# Fitting a nanobody to a hydrophobic site on a START domain protein

How do you get a specific grip on a greasy surface? That was the problem posed by our target, a bacterial Coenzyme Q-binding protein COQ10 START domain-containing protein. Its site was built from the aliphatic and aromatic side chains of helices, strands and loops, with few polar groups to guide a partner. The structures and binding changes here were all computed, and none was measured at the bench.

Our target was: MYSIHKTVELPIPMEKAWDFFSRPENLSTMTPTHMNFRILNGKPKPMYAGQLISYYVSPFKGIKVLWVTEITHVTDNSFFVDEQRIGPYKLWHHQHFIKPIKNGVLVEDIVHYAMPYGFIGKILNTFLVRKKLRHIFEYRSKKLIELFGSYEH

Our starting nanobody, and first lead, was: EVQLLESGGGEVQPGGSLRLSCAASGFTVSSYVMSWYRQAPGKQREWVSVIILNGITAYAESVKGRFTISRDNAKNTLYLQMSSLRAEDTAVYYCAKSEIFLGLIIPTYWGQGTLVTVKP

Predicted structure:
């Protein structure tokens, strides 16, 4: 099992950060555009425990990948957890923490994931997938800074 | 336009050998995950072997030690060297070009297949 741990500090109040992150439609804003992310079955409600969010990701012409996420835990103004039910990983568990800091928030992403395909999956993670995931989270941090500004230490 | 053309199939006796070729056009084989699959009559298509961008290879347990995947980048061609063939290796063999999306290997193009028959 592999993990990724990323943080970004934003110069915004907790309520503004929570309002943004608790809305599933904002996932597409933080995801690279070439993934062509499309939430199915209308506009999702703000996050609640037990919620299922279904979407297609269309990274290549003529290909649609179904991805189903369950929001398993929500504590308002604190954290939520999403877990893959159907999708590209054998396991995907993503903790989203929002923590208060001086004049802002710390946004913390902790991902645990497992690759499909046994040994081949291990090789793919080592040479390709981990690097791509780091780039996705770097894009996410850059986009958040564009939206909300840089935190001054 | 992406095309994959398999060749080299045929009839062989148990214990025999064959070399399958997959001539590719419209892309560079060394830039993608390239795979061999096979489909026996009445069965689902199953993965056989893979070669990834850096040349690392892997094999299904049923063919490990008997089959070797390779590529010739100058000829833009994928190969499957099959030896110690058994009756259960009888199938149509397919070459596939795959993309990687997150944790998925997604075959995006297939060849037409080449038949391998291992006679008892």
């Amino acid at each position: 099992m592999y993990s990724i741990h990323k943080t970004v500090e934003l110069p915004i109040p907790m309520e503004k950060a929570w309002d943004f992150f608790s809305r599933p439609e904002n996932l597409s804003t933080m995801t690279p555009t070439h993934m062509n992310f499309r939430i199915l079955n209308g506009k999702p409600k703000p996050m609640y425990a037990g919620q299922l969010i279904s979407y297609y990701v269309s990274p290549f012409k003529g290909i649609k990948v179904l991805w189903v996420t369950e929001i398993t835990h929500v504590t308002d103004n604190s954290f939520f957890v999403d877990e893959q039910r159907i999708g590209p990983y054998k396991l995907w568990h993503h903790q989203h923490f929002i923590k208060p800091i001086k004049n802002g928030v710390l946004v913390e992403d902790i991902v645990h994931y497992a690759m499909p395909y046994g040994f081949i999956g291990k090789i793919l993670n080592t040479f390709l997938v981990r690097k791509k995931l780091r780039h996705i989270f770097e894009y996410r941090s850059k986009k958040l800074i564009e939206l909300f500004g840089s935190y001054e230490h | 336009e992406v095309q994959l053309l398999e060749s080299g199939g045929g009839e062989v006796q148990p214990g025999g050998s064959l070399r399958l070729s997959c001539a590719a056009s419209g892309f560079t084989v060394s830039s993608y995950v390239m795979s061999w699959y096979r489909q026996a009559p009445g069965k689902q298509r199953e993965w056989v072997s893979v070669i990834i961008l850096n040349g690392i290879t892997a094999y299904a347990e049923s063919v490990k030690g008997r089959f070797t995947i390779s590529r010739d980048n100058a000829k833009n061609t994928l190969y499957l060297q099959m030896s110690s063939l058994r009756a259960e290796d009888t199938a149509v063999y397919y070459c596939a070009k795959s993309e990687i999306f997150l944790g998925l290997i997604i075959p995006t193009y297939w060849g037409q297949g080449t038949l391998v028959t291992v006679k008892p």

Every mutation was made in the nanobody, and each mutant was built on and compared with the current lead. Numbering ran sequentially along each chain, with no antibody scheme.

## 1. I105L

We began with I105L, which was predicted to be damaging. In CDR3, Ile105 had rested against target Tyr117 and Leu124, with a backbone hydrogen bond to that tyrosine. The mutant could not be placed reliably. Leucine merely moved a branch along the side chain, so shape apparently mattered here.

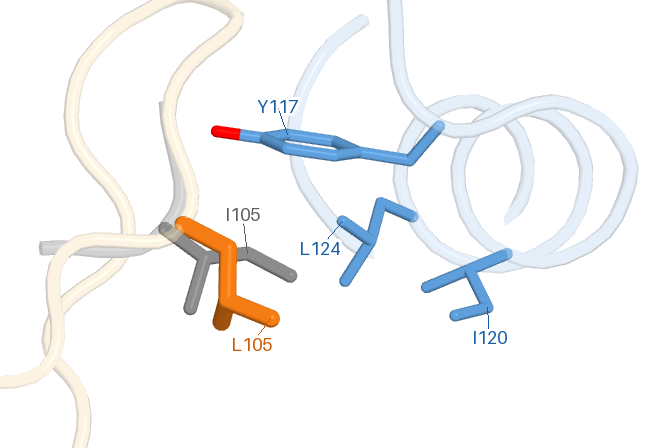
I105L, with the old side chain in gray, the new one in orange, and target Tyr117, Ile120 and Leu124 in blue. Here and below, any dashes link polar atoms that lie close in one sampled model; the text follows the consensus of the predictions, so the two can differ.

## 2. V50T, L104V, I105L

Together, V50T, L104V and I105L were predicted to be severely damaging, leaving the binding mode uncertain. Nanobody Val50 had touched target Ile120, and Leu104 had met target Val65 and Pro88. Adding a hydroxyl at 50 and shortening 104 may have compounded the cost of I105L.

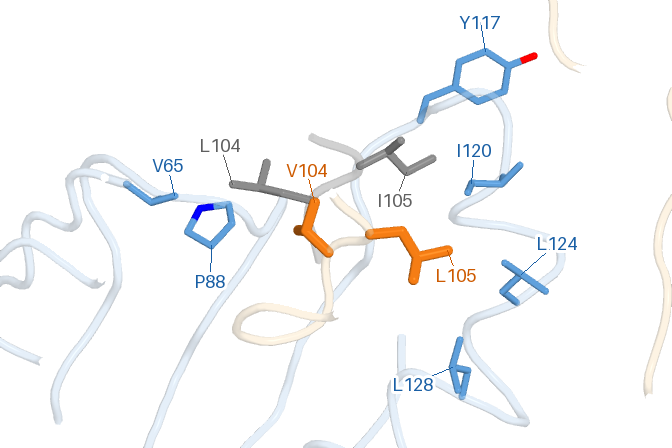
I105L and L104V near target Val65, Pro88, Tyr117 and Leu124.

## 3. N54L

Next came N54L, predicted to be advantageous. In CDR2, Asn54 had only grazed target Phe127, whereas leucine packed against it. A hydrocarbon probably suited that ring better than an amide, which is costly to strip of water. This mutant became the current lead.

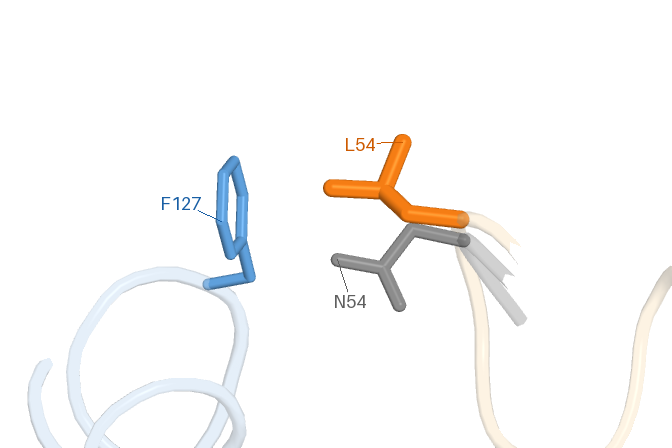
N54L beside target Phe127, with the old nanobody laid onto the new pose.

## 4. I100E, F101V, T108R

The combination of I100E, F101V and T108R was predicted to be highly damaging. Nanobody Ile100 had met target Leu124 and Leu128, while Phe101 and Thr108 had both contacted target Phe60. No dependable complex emerged. New charges on a nonpolar surface were plausible culprits, but so was the lost ring.

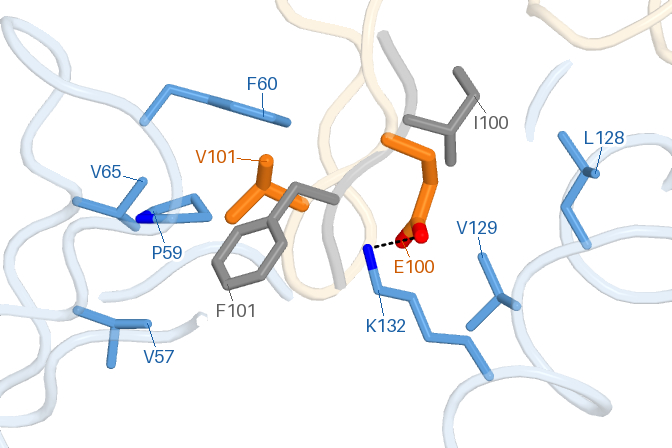
F101V and I100E near target Val57, Phe60, Leu128 and Lys132.

## 5. E99D, L104R, I106L

E99D, L104R and I106L were jointly predicted to be very damaging, with no clear docking arrangement. Nanobody Glu99 and Ile106 had both leaned on target Phe60. Reshaping them might have loosened that packing, and arginine at 104 would have brought charge toward target Val65 and Pro88.

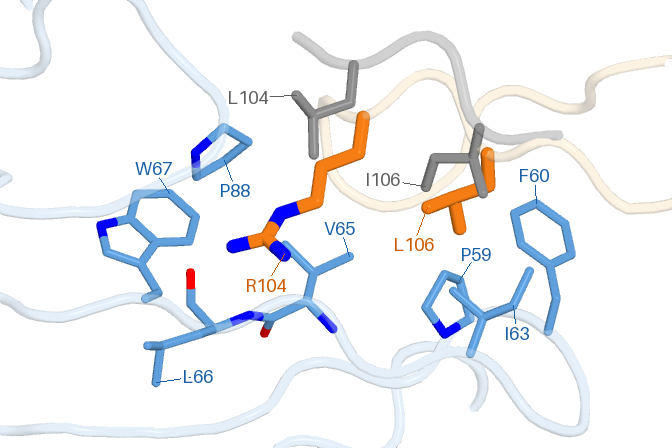
L104R and I106L laid onto the earlier pose, near target Phe60, Ile63, Val65 and Pro88.

## 6. F101A

What about F101A on its own? It was predicted to be severely damaging. Nanobody Phe101 had spanned target Met35, Val57, Pro59, Phe60 and Val65, linking helix, strand and loop. The mutant's position was unresolved, presumably because a methyl group could not cover that much surface.

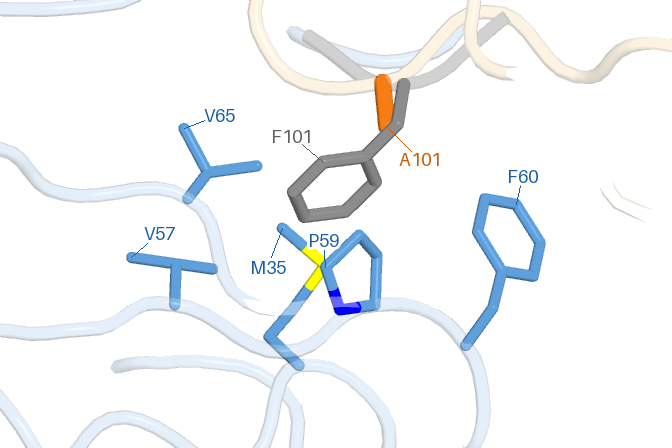
F101A among target Met35, Val57, Pro59, Phe60 and Val65.

## 7. L104E

For L104E, the prediction was strongly damaging, and the geometry was uncertain. Leucine had lain against target Val65 and Pro88. Neither side chain could compensate a carboxylate for lost water, so this result, like the arginine-containing mutant, suggested that charge was unwelcome here.

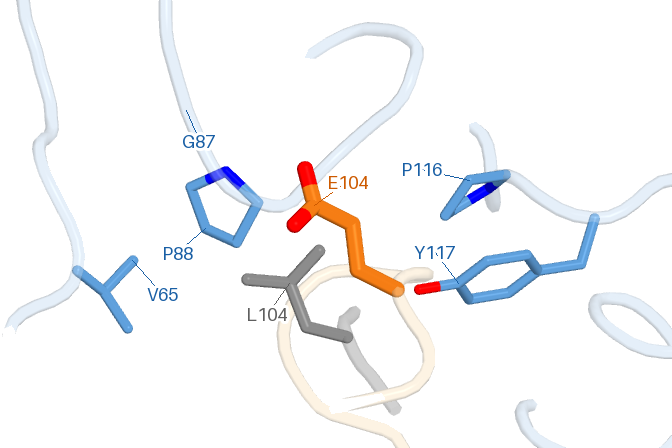
L104E laid onto the earlier pose, near target Val65, Pro88 and Tyr117.

## 8. P107L

P107L was predicted to be highly damaging. Nanobody Pro107 had scarcely reached target Ile63, and the mutant gave no trustworthy structure, so contacts did not explain the loss. Proline restricts the backbone and may have held CDR3 in shape.

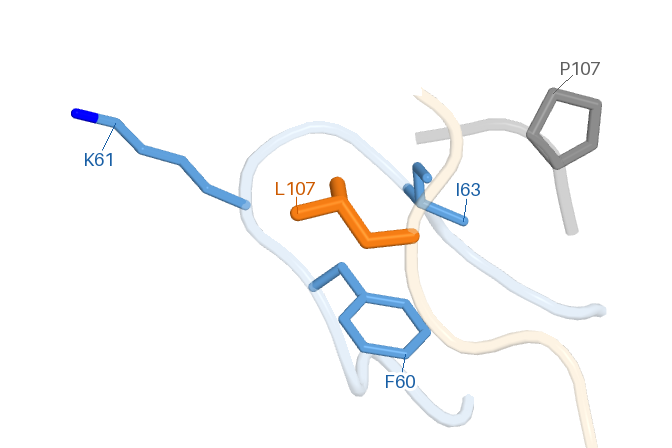
P107L laid onto the earlier pose, near target Phe60, Lys61 and Ile63.

## 9. I100V

The mutation I100V was predicted to be advantageous. Valine kept the packing against target Leu124 and Leu128 and the backbone hydrogen bond to target Lys132. Elsewhere, nanobody Leu53 gained contact with target Ile123, while nanobody Phe101 lost target Val65. The contacts offered no clear cause, though a smaller side chain may have let the loops settle differently. The current lead now carried N54L and I100V.

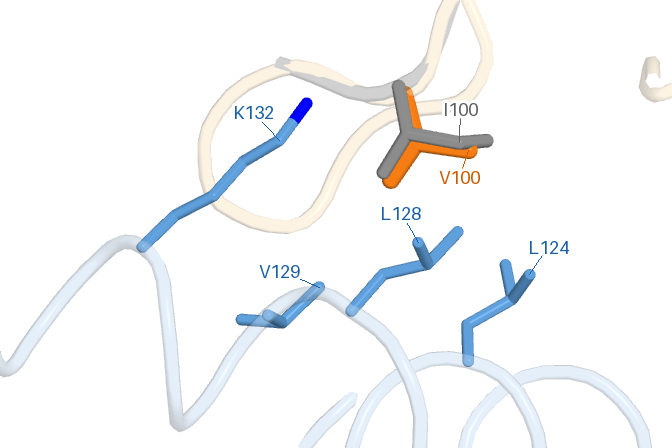
I100V beside target Leu124, Leu128, Val129 and Lys132.

## 10. G103W

We turned to G103W, which was predicted to be severely damaging. Nanobody Gly103 had brushed target Pro88, Tyr89, Met115, Pro116 and Tyr117. Those surroundings probably left no room for an indole ring, although the mutant was too poorly defined to show it.

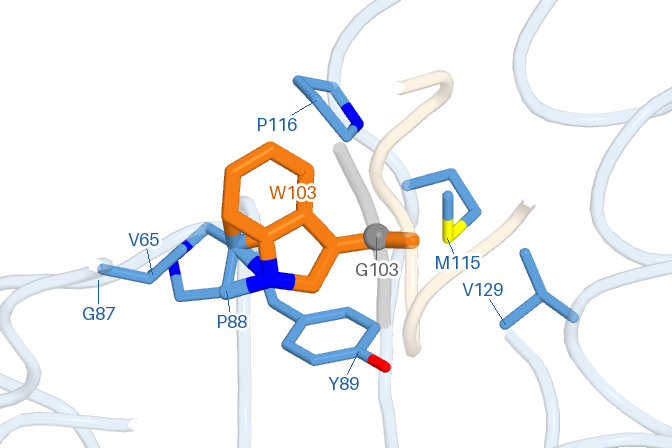
G103W among target Pro88, Tyr89, Met115 and Pro116.

## 11. T57W, L102V, L104M

A mutant carrying T57W, L102V and L104M was predicted to be very damaging and had no reliable placement. Nanobody Leu102 had nestled against target Trp67, Pro88 and Tyr89, which valine might have struggled to reach. But nanobody Thr57, at the edge of target Ile120, grew much larger, and position 104 changed too, so the blame could not be assigned.

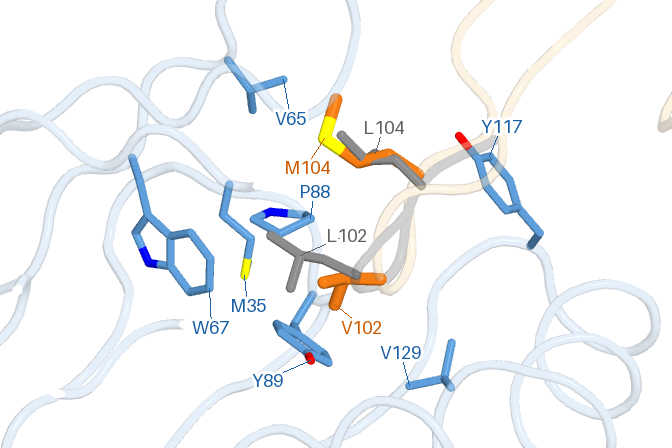
L102V and L104M near target Val65, Trp67, Pro88 and Tyr89.

## 12. I105S

I105S was predicted to be strongly damaging, leaving the complex ill defined. In principle, serine could still have made the backbone hydrogen bond to target Tyr117. The likelier loss was isoleucine's nonpolar packing against that ring and target Leu124.

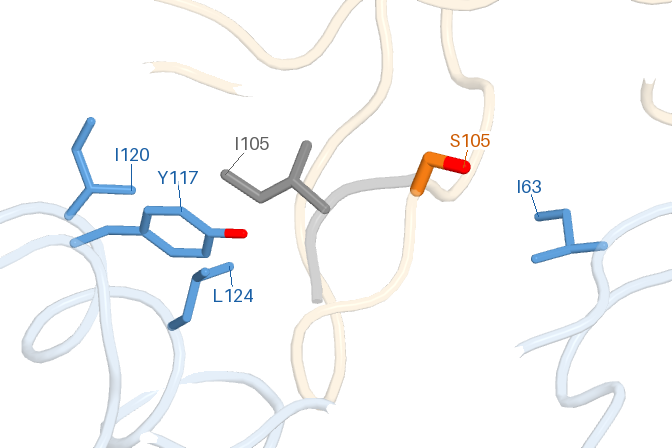
I105S near target Tyr117, Ile120 and Leu124.

## 13. V100W

With V100W, the predicted effect was highly damaging, and no convincing pose remained. Valine had sat against the target's helical Leu124 and Leu128. Since it had also outperformed isoleucine, the simplest reading was a space that favored a compact side chain.

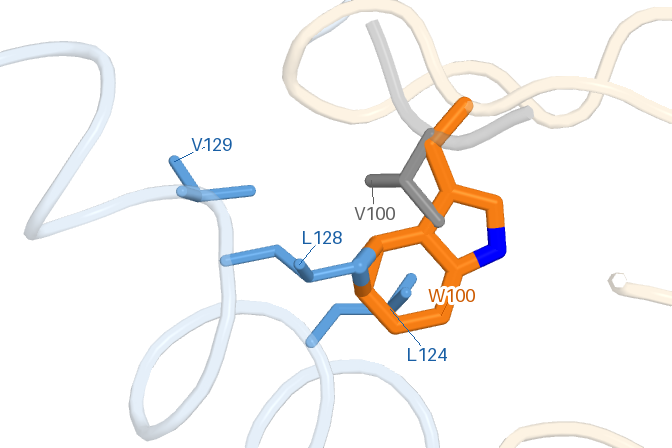
V100W beside target Leu124, Leu128 and Val129.

## 14. I105W

I105W was predicted to be severely damaging, and its contacts could not be established. Leucine, serine and tryptophan had now all fallen short of isoleucine. The surface formed by target Tyr117 and Leu124 seemed to need a particular size and branching as well as hydrophobicity.

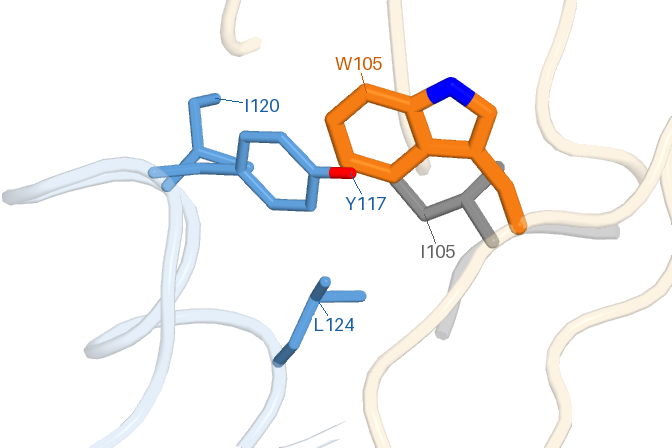
I105W beside target Tyr117, Ile120 and Leu124.

## 15. V50Q, E99V, G103I

Combining V50Q, E99V and G103I was predicted to be very damaging, with an uncertain binding mode. Crowding at 103 would have been consistent with G103W. Still, nanobody Val50 had packed against target Ile120, and Glu99 against target Phe60, so either replacement could have contributed.

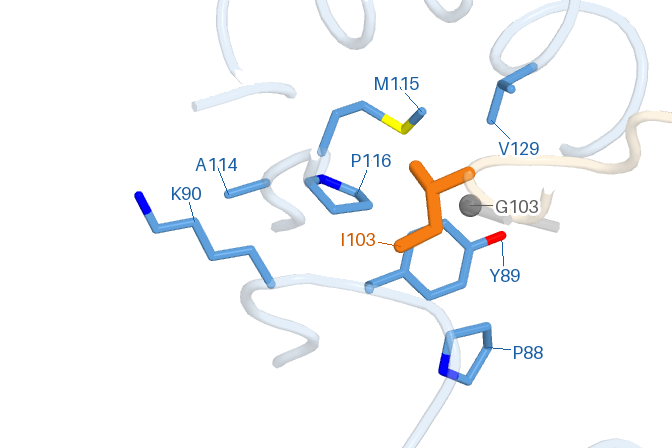
G103I laid onto the earlier pose, among target Pro88, Tyr89, Met115 and Pro116.

## 16. V33M

Over in CDR1, V33M was predicted to be damaging. Methionine packed against target Leu124, which valine had only skimmed. However, nanobody Ile52 lost target Ile120, and nanobody Leu53 lost target Ile123 and Phe127. The longer side chain apparently gained its contact at CDR2's expense.

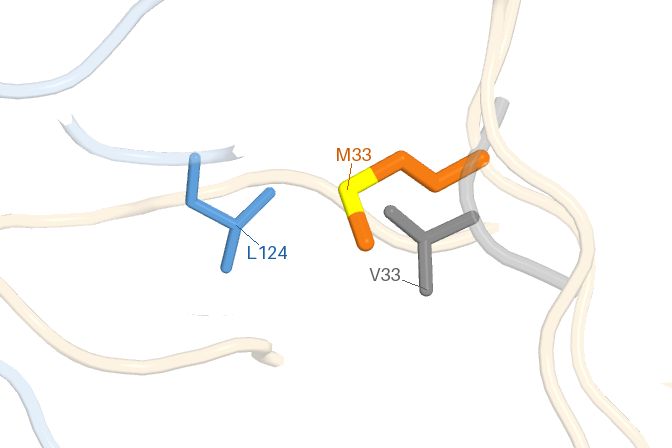
V33M beside target Leu124.

## 17. V100I, G103S, P107L

V100I, G103S and P107L together were predicted to be strongly damaging. Nanobody Ser103 hydrogen-bonded to the backbone of target Pro88 and packed against target Tyr89, Met115 and Pro116. Meanwhile, position 100 lost target Leu128, CDR2 contacts shifted, and nanobody Trp47 picked up target Phe119 and Ile120. Isoleucine at 100 and leucine at 107 had each fared worse before, and may have outweighed anything serine offered.

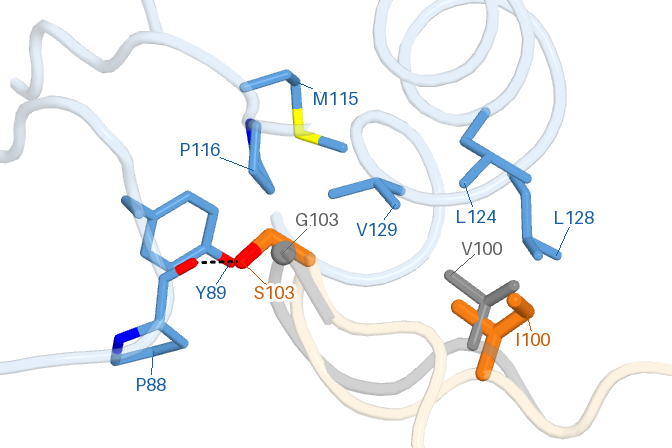
G103S and V100I near target Pro88, Tyr89, Leu124 and Leu128.

## 18. V33I, L53F, L104M

The mutant with V33I, L53F and L104M was predicted to be advantageous and became the current lead. Nanobody Leu53 had met target Ile123 and Phe127, whereas phenylalanine reached target Leu124, Phe127 and Leu128. Nanobody Ile33 only grazed target Leu124, a residue that nanobody Ile52 no longer packed against. Methionine at 104 kept target Pro88 but lost Val65. Broader aromatic packing at 53 was a plausible cause, though no mutant isolated it.

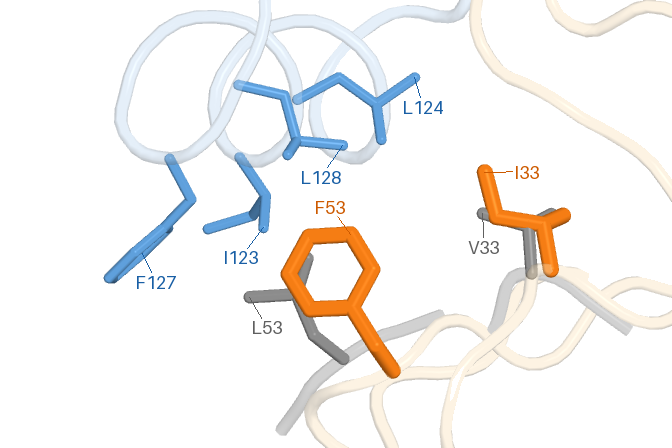
L53F and V33I near target Ile123, Leu124, Phe127 and Leu128.

## What the target asked of a binder

The best design carried V33I, L53F, N54L, I100V and L104M. Together they were predicted to be highly advantageous over the start, with moderate confidence in the modelled interface.

Its sequence was: EVQLLESGGGEVQPGGSLRLSCAASGFTVSSYIMSWYRQAPGKQREWVSVIIFLGITAYAESVKGRFTISRDNAKNTLYLQMSSLRAEDTAVYYCAKSEVFLGMIIPTYWGQGTLVTVKP

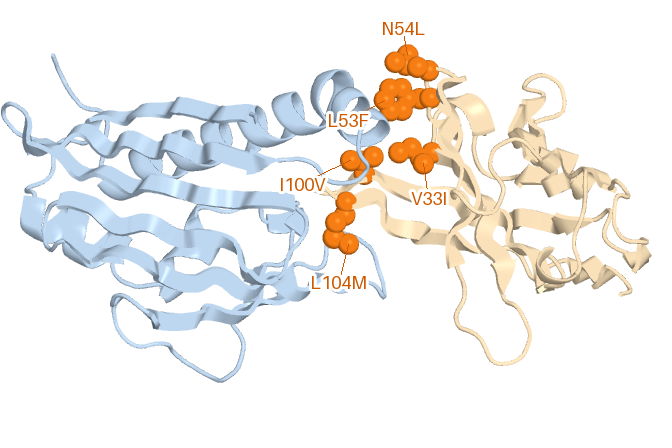
The final complex, with the target in pale blue, the nanobody in pale orange, and side chains that differ from the start as orange spheres.

So what should you take home? The predictions favored a closely fitted hydrophobic CDR3. That meant a compact valine at 100 against target Leu124 and Leu128, a phenylalanine at 101 across the patch around target Phe60, and isoleucine at 105 against target Tyr117. Leucine at 102 and leucine or methionine at 104 covered the area around target Pro88, while glycine at 103 and proline at 107 seemed best left alone.

In CDR2, the predictions favored nonpolar coverage of the target's helical residues, with Ile52, Ile56 and Ala58 retained, and leucine at 54 and probably phenylalanine at 53 facing target Phe127.

They argued against charge at 104, bulk at 100, 103 or 105, small side chains at 101 or 105, and a long one at 33. On this greasy surface, they rewarded hydrophobic side chains only where the shape also appeared to fit.